The target is a heavy-metal-associated domain-containing protein from a Nitrososphaeria archaeon.

Target sequence: MVEGKARGVFRILNMDCTSCTRAISRTLYKLDGVIDVSFNYISDKIYVEYDPEKVTMDDIKKAVKKIGFKIIEF

Starting nanobody, numbered sequentially rather than by an antibody scheme: QVQLQESGGGLVQAGGSLRLSCTYSGQTDDTVGFGWFRQAPGKERETVATIRRYHDSTQYADAVKGRFTISRDNAKDTVYLEMNSLKPEDTAVYYCASRYLTDGGNAEWNWGQGTQVTVSS

The predicted pose of the binder on its target:
Amino acid sequence: MVEGKARGVFRILNMDCTSCTRAISRTLYKLDGVIDVSFNYISDKIYVEYDPEKVTMDDIKKAVKKIGFKIIEF
Amino acid sequence: QVQLQESGGGLVQAGGSLRLSCTYSGQTDDTVGFGWFRQAPGKERETVATIRRYHDSTQYADAVKGRFTISRDNAKDTVYLEMNSLKPEDTAVYYCASRYLTDGGNAEWNWGQGTQVTVSS
């Protein structure tokens, strides 16, 4: 029934820099199991579609933190 | 932009097989995947299959699952679409595509020129 896809959303501090969002996107697309990444600049939200058998939202958030961005708990 | 060159299209009888090839060049750190799309006359372009640049995970349209296989050969900078058990409904122009990150970090598709596949009954 489920196609093996999950979706998550989180916010980061200071998402008003295009080079910042591109760096985040590059990092996330390198993770095994990340299917799609998109950004809403009005709400400072990052949307991730992923395969939950391969990666978790915690793994995704850790990758973003590792490159120097802070997650805003929402 | 990644430059894409499709080949391998042609006329084939129903039940037959065909392998499409697409050579690519100019990929960067912002190139995140590849795919095949198709457009039949009078219809919208639709996704057929995609493959991630990293980890080579694949996705397929329901209409082609179990019949089509997407793959990459990184040594040759080539993406393939192996098409088996072809049906007249598969007749379309097939486009190779690359998925790239825009300046804002969202991903978009860049398409090649296309190659015609015609499946006769």
């Amino acid at each position: 029934m489920v196609e093996g896809k999950a979706r998550g959303v989180f916010r980061i501090l200071n998402m008003d820099c295009t080079s910042c969002t591109r760096a985040i996107s590059r990092t996330l697309y390198k993770l095994d199991g990340v299917i799609d990444v998109s950004f809403n600049y009005i709400s400072d939200k990052i949307y991730v579609e992923y395969d939950p058998e391969k990666v978790t939202m915690d793994d995704i958030k850790k990758a973003v933190k590792k490159i120097g961005f802070k997650i805003i708990e929402f | 932009q990644v430059q894409l060159q499709e080949s391998g299209g042609g006329l084939v009888q129903a039940g037959g097989s065909l392998r499409l090839s697409c050579t690519y060049s100019g990929q960067t750190d912002d190139t995140v995947g590849f795919g095949w799309f198709r457009q039949a006359p009078g219809k919208e372009r639709e996704t057929v299959a995609t493959i991630r640049r990293y980890h080579d995970s694949t996705q397929y349209a329901d209409a082609v699952k179990g019949r089509f296989t997407i793959s990459r050969d990184n040594a040759k900078d080539t993406v393939y679409l192996e098409m088996n058990s072809l049906k007249p409904e598969d007749t379309a122009v097939y486009y190779c595509a690359s998925r790239y990150l825009t300046d804002g970090g969202n991903a978009e598709w860049n398409w090649g020129q296309g190659t015609q596949v015609t499946v006769s009954s």

All structures and effects on binding described here come from computational prediction, and none has been measured in the laboratory.

The first mutant, D30A+L101S, ranks far worse than the starting nanobody, which remains the template, the best design so far. In the template, D30 of CDR1 forms a salt bridge with target R26 and rests against target R22, while L101 of CDR3 covers target S25, R26 and Y29. The mutant cannot be placed reliably. Losing the charge, the nonpolar bulk or both probably loosens the hold on this helix.

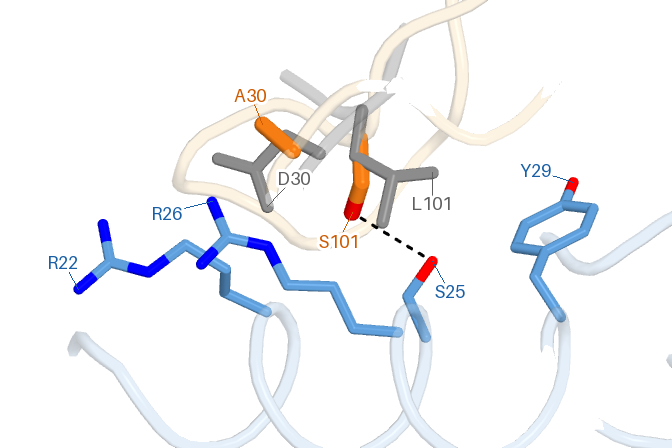
Binder D30A+L101S near target R22, S25, R26 and Y29, with old side chains gray, new ones orange and target residues blue. Only one of the repeated predictions is pictured each time, with dashes for its possible hydrogen bonds; the discussion ignores those that don't recur across predictions.

With G105R+N106Y in CDR3, the modelled interface deteriorates sharply. The backbone of G105 ordinarily hydrogen bonds to target S25, and N106 lies against target S38 while bonding to the backbone of target F39. No dependable binding mode emerges for the mutant, plausibly because these much larger side chains do not fit where the loop approaches so closely.

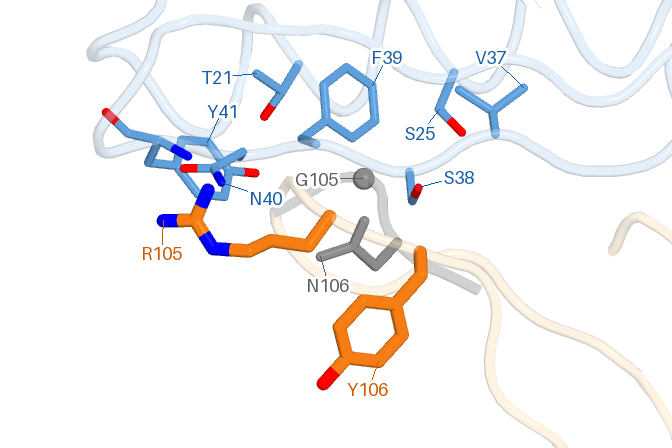
Binder G105R+N106Y, overlaid on the template pose, near target S25, S38 and F39.

D103I+G104R ranks about level with the template and is not retained. I103 exchanges a salt bridge with target R22 for packing against the same residue. R104 preserves the backbone hydrogen bonds to target T21 and Y41 and also leans on that tyrosine. The salt bridge thus appears dispensable, at least alongside the new packing, and position 104 has room for a long side chain.

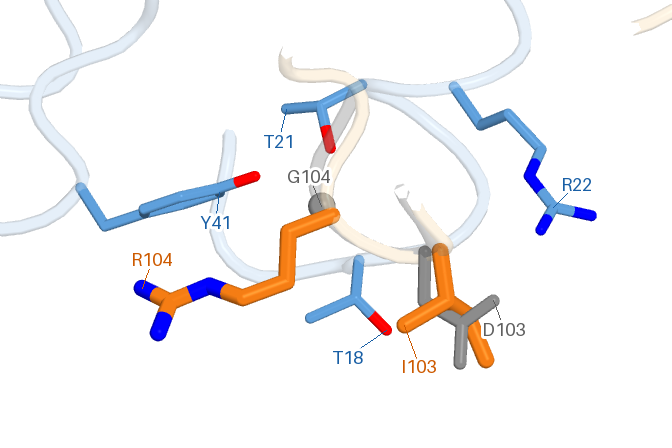
Binder D103I+G104R beside target T18, T21, R22 and Y41.

The CDR2 pair R52W+S57N is predicted to strengthen binding and becomes the template. R52 had bonded to the backbone of target V34 and I35. W52 keeps both the bond and the packing at target I35 and extends to target Y29, while N57 turns a glancing contact with target K54 into a hydrogen bond with packing. Either the broad indole or the longer amide could outweigh the lost bonds, which include one from binder H55 to the backbone of target K30.

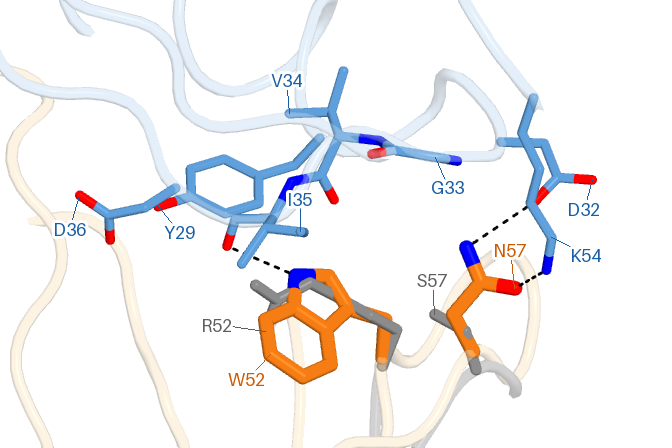
Binder R52W+S57N with target Y29, V34, I35 and K54.

D30S+G104N ranks worse than this new template. S30 offers a hydrogen bond to target R22 where aspartate had salt bridges to target R22 and R26; N104 keeps its backbone bonds and adds packing against target Y41. Elsewhere, binder H55 gains contacts with target K30 and L31, but W52 leaves target Y29 and framework K65 loses a salt bridge to target E3. Removing an acid beside the arginines is a likely cost, although it is not isolated here.

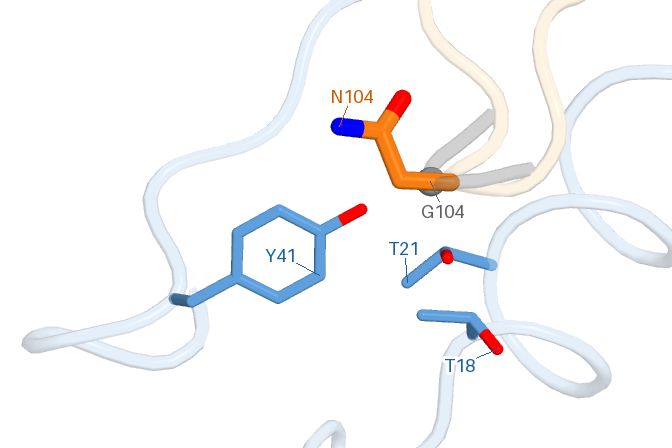
Binder G104N next to target T18, T21 and Y41.

Binding is predicted to weaken greatly with D29N+R99G+D103K+A107S. In the template, D29 and A107 only graze target R26 and Y29, respectively, whereas R99 pairs with target D36 and D103 with target R22. The mutant has no trustworthy placement. It removes both charge pairs and introduces a lysine near an arginine, which probably matters more than the peripheral changes.

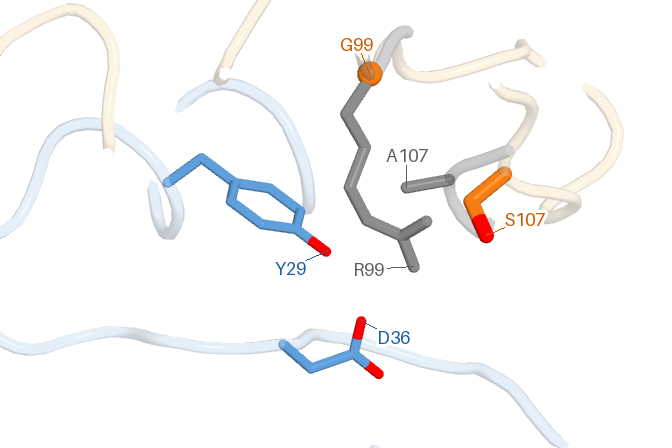
Binder R99G and A107S, superimposed on the template pose, with target Y29 and D36.

The modelled interface improves with G33A+R53V+T102G+G104N, and all four substitutions are carried forward. Binder positions 33 and 53 make no persistent contact before or after, and position 102 still only brushes target R22. N104 adds packing against target Y41, and the unchanged Y54 now reaches target Y29. Since G104N also occurs in an earlier, poorer mutant, it does not guarantee a gain; altered loop conformation may contribute.

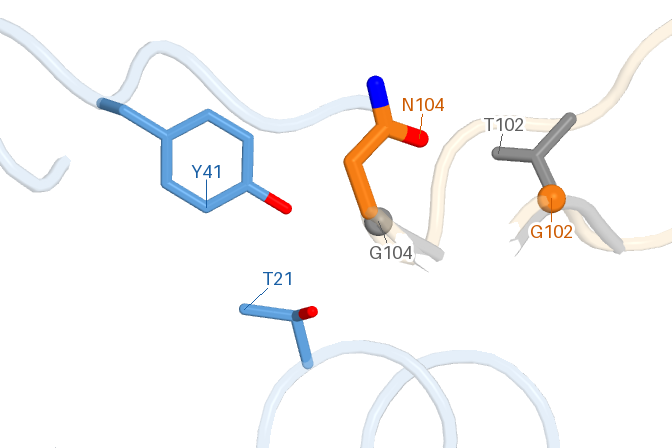
Binder T102G and G104N, shown with target T21 and Y41.

Y54H+N57A, in CDR2, ranks much worse. Y54 spans target Y29 and K30, but the smaller histidine retains only the lysine contact. Alanine gives up the hydrogen bonds from N57 to target D32 and K54, and binder W52 also loses touch with target Y29. The decline may reflect reduced aromatic packing, lost polar contacts or both.

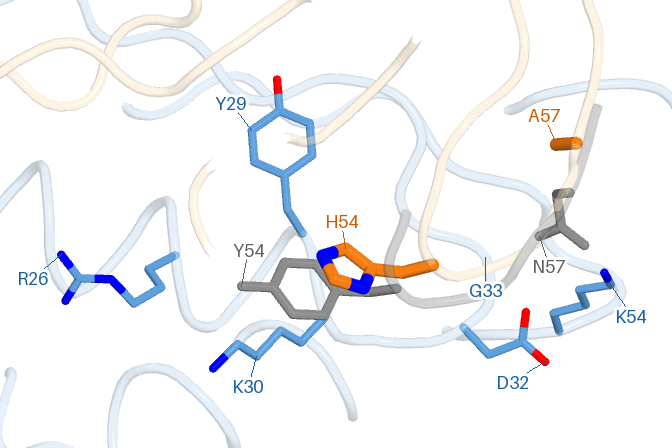
Binder Y54H+N57A near target Y29, K30, D32 and K54.

In CDR1, D29W+V32E is predicted to weaken binding severely. D29 has only a marginal contact with target R26, while V32 sits against the ring of target Y29. The mutant's position is too uncertain to assign contacts, but a carboxylate seems a poor replacement for valine on an aromatic surface, and the tryptophan may add crowding.

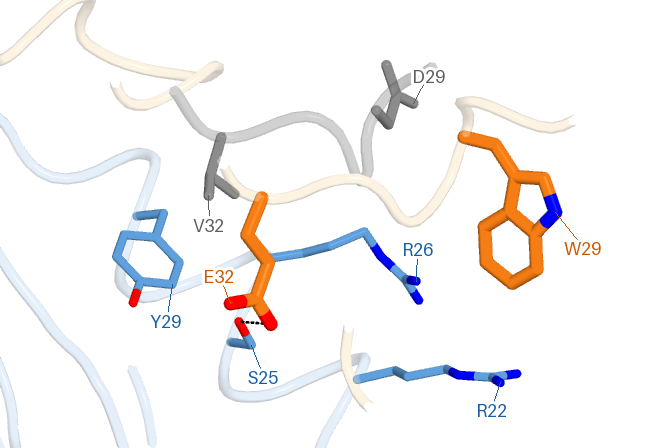
Binder D29W+V32E alongside target R22, S25, R26 and Y29.

G105D+N106G causes a large deterioration in the modelled interface. The template's hydrogen bonds to target S25 and F39, and the packing of N106 against target S38 and F39, give way to an unresolved arrangement. Aspartate may crowd the close approach at position 105, while glycine at 106 has no amide to offer the target strand.

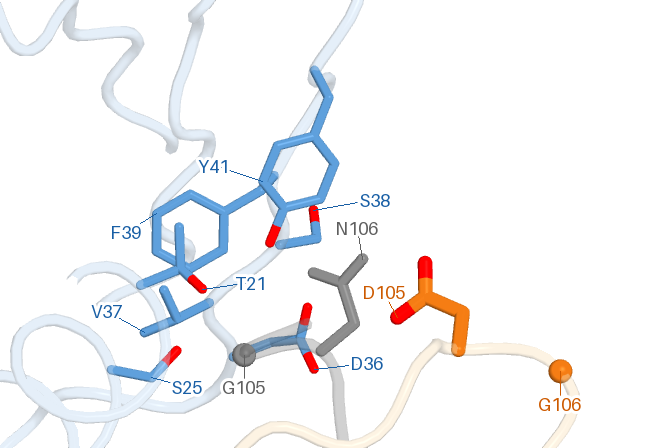
Binder G105D+N106G, placed on the template pose, with target S25, S38 and F39.

The mutant Y54R+H55N+R99V+G105Q ranks far below the template. It alters the packing of Y54 on target Y29 and K30, the contacts of H55 with target D32 and V34, the R99 salt bridge to target D36, and the glycine beside target S25. With so much changed and no convincing complex predicted, the loss cannot be assigned to any one substitution.

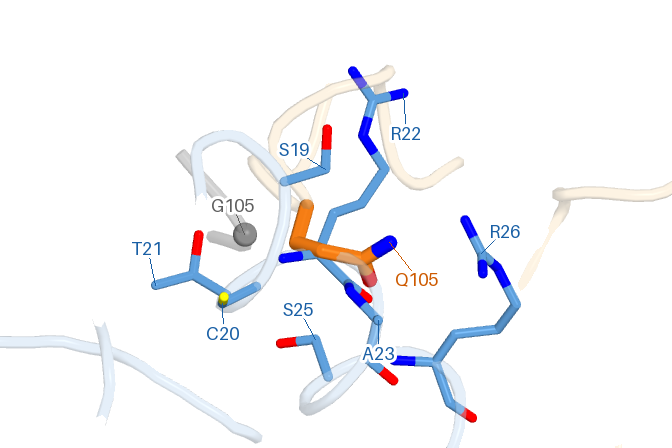
Binder G105Q, overlaid on the template pose, near target T21, R22, S25 and R26.

For R99L+G102R in CDR3, predicted binding is much weaker. Leucine cannot maintain the salt bridge to target D36 and merely skims target Y29. R102, like the glycine it replaces, hardly meets target R22, and binder H55 shifts its hydrogen bond from the backbone of target V34 to that of target L31. The missing charge pair is the clearest explanation, though positive charge near target R22 may also be unfavorable.

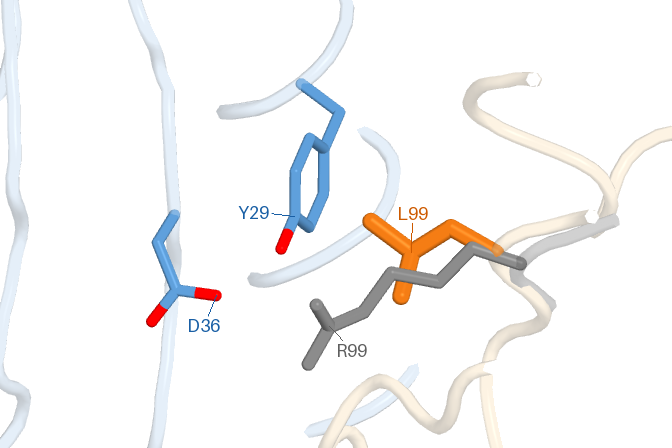
Binder R99L with target Y29 and D36.

T31V+D56G ranks better and is adopted as the template. Neither position, in CDR1 and CDR2 respectively, contacts the target consistently in either form, and binder W52 and L101 both lose their packing against target Y29. The contacts do not explain this gain.

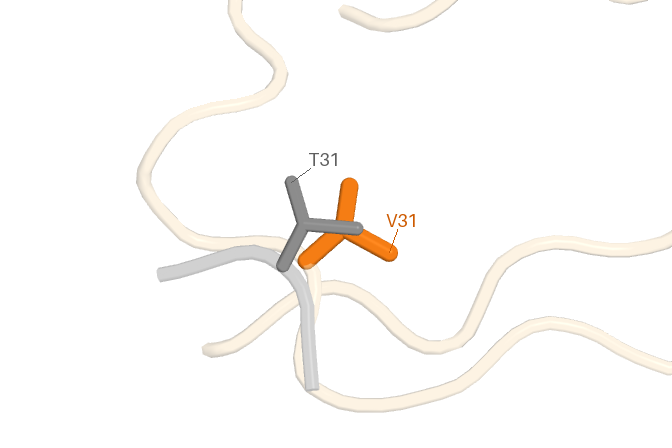
Binder T31V, with no target residue close enough to be drawn.

W52R+G102T restores two starting residues, and the modelled interface deteriorates markedly. R52 contacts target I35 much as tryptophan does and adds a bond to the backbone of target V34, while T102 stays at the fringe of target R22. Binder H55 trades its bond to target V34 for contacts with target K30, L31 and D32. Additional hydrogen bonds therefore need not improve a design. The result supports W52, G102 or both, perhaps through their effects on loop shape.

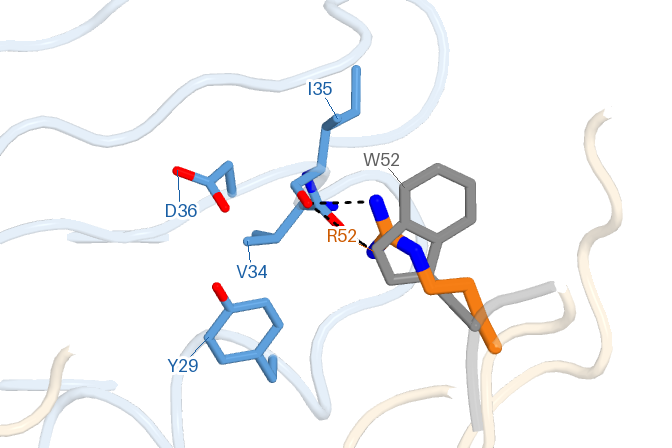
Binder W52R beside target Y29, V34, I35 and D36.

Y54F+R99S is expected to weaken binding substantially. Y54 now lies across target R26, Y29 and K30, and R99 still pairs with target D36; the mutant yields no reliable arrangement. Because phenylalanine preserves the ring, the lost salt bridge is the likelier cause, although a role for the tyrosine hydroxyl cannot be excluded.

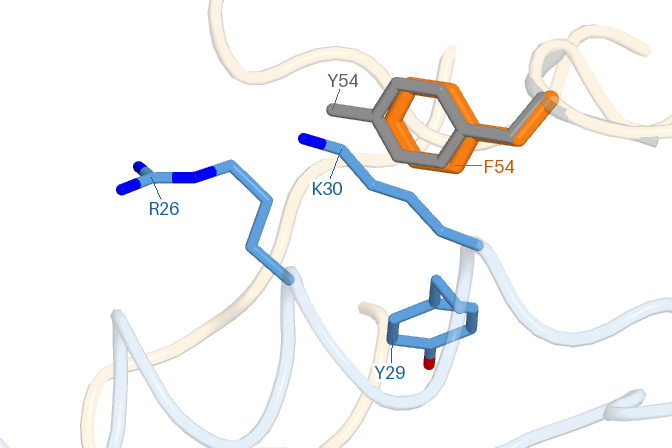
Binder Y54F, superimposed on the template pose, with target R26, Y29 and K30.

With V32S+D103S, the design ranks far worse. In this template D103 only lightly touches target T18, T21 and R22, whereas V32 still rests on target Y29. The mutant's contacts cannot be established, but the earlier tolerance of isoleucine at 103 points tentatively to the loss of nonpolar packing at binder position 32.

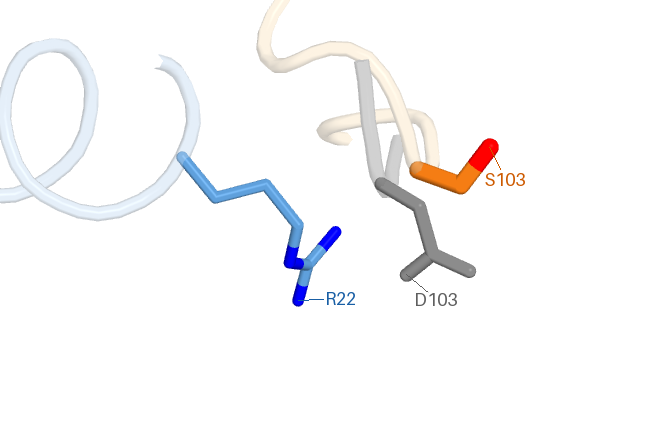
Binder D103S near target R22.

The modelled interface deteriorates steeply on introducing Y54R+N104P. Arginine replaces an aromatic ring beside target R26 and K30, where it could be repelled. Proline restricts the backbone and removes its amide hydrogen at a position that bonds through the backbone to target T21 and Y41. Both explanations are inferences, as the mutant has no well-defined placement.

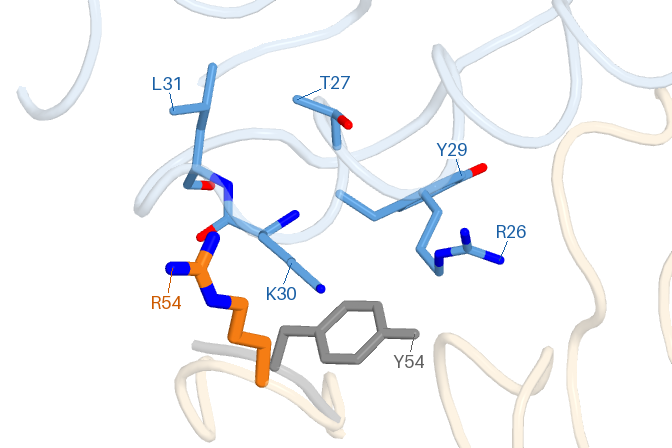
Binder Y54R, placed on the template pose, near target R26, Y29 and K30.

G105F+N106T is predicted to weaken binding greatly. F105 packs against target S25 and F39, but the backbone bond to that serine disappears, and T106 does not keep the bond to target F39. Binder N104 also loses its bond to target T21, and L101 its contact with target R22. The added bulk seems to displace the loop, at a cost that the new packing does not repay.

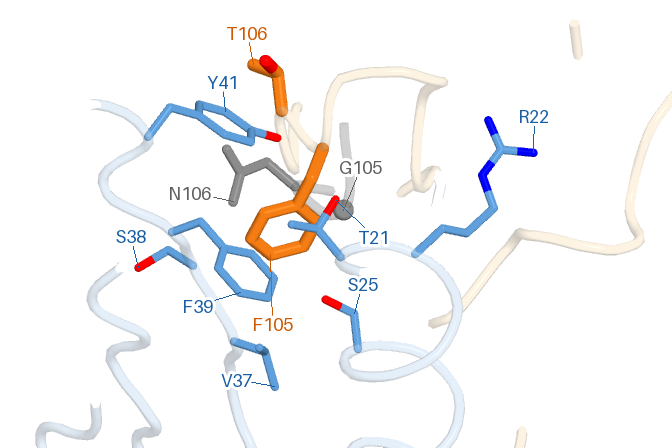
Binder G105F+N106T among target T21, R22, S25 and F39.

The best design overall carries T31V+G33A+R52W+R53V+D56G+S57N+T102G+G104N. It ranks far better than the starting nanobody, although its interface is predicted with only moderate confidence.

Final sequence: QVQLQESGGGLVQAGGSLRLSCTYSGQTDDVVAFGWFRQAPGKERETVATIWVYHGNTQYADAVKGRFTISRDNAKDTVYLEMNSLKPEDTAVYYCASRYLGDNGNAEWNWGQGTQVTVSS

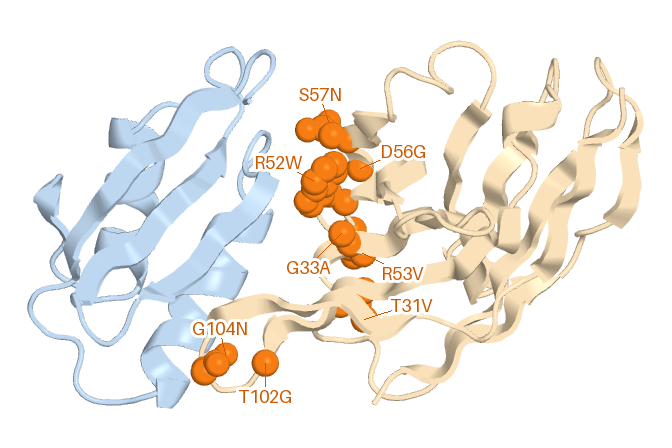
The final complex, with the target pale blue, the binder pale orange and side chains that differ from the start as orange spheres.

Because every mutant combines substitutions, the preferences of this target at individual positions remain inferences. The predictions favor complementary charges, with an acid at binder position 30 facing target R22 and R26, and an arginine at 99 facing target D36. Along the target helix they favor nonpolar and aromatic cover from binder V32, Y54 and L101. In CDR2, they favor tryptophan at 52 against target I35 and an amide at 57 that reaches target D32 and K54, with H55 bonding to the backbone of target V34.

In CDR3, the predictions favor a closely fitting loop, with backbone bonds from position 104 to target T21 and Y41, glycine at 105 beside target S25, and asparagine at 106 for the backbone of target F39. Position 104 can accommodate asparagine or arginine, and residues with little or no contact, at binder positions 31, 33, 53, 56 and 102, are worth varying. The predictions argue against removing R99, making binder position 32 polar, placing positive charge opposite the basic helix, introducing proline at 104, or replacing the G105 and N106 pair.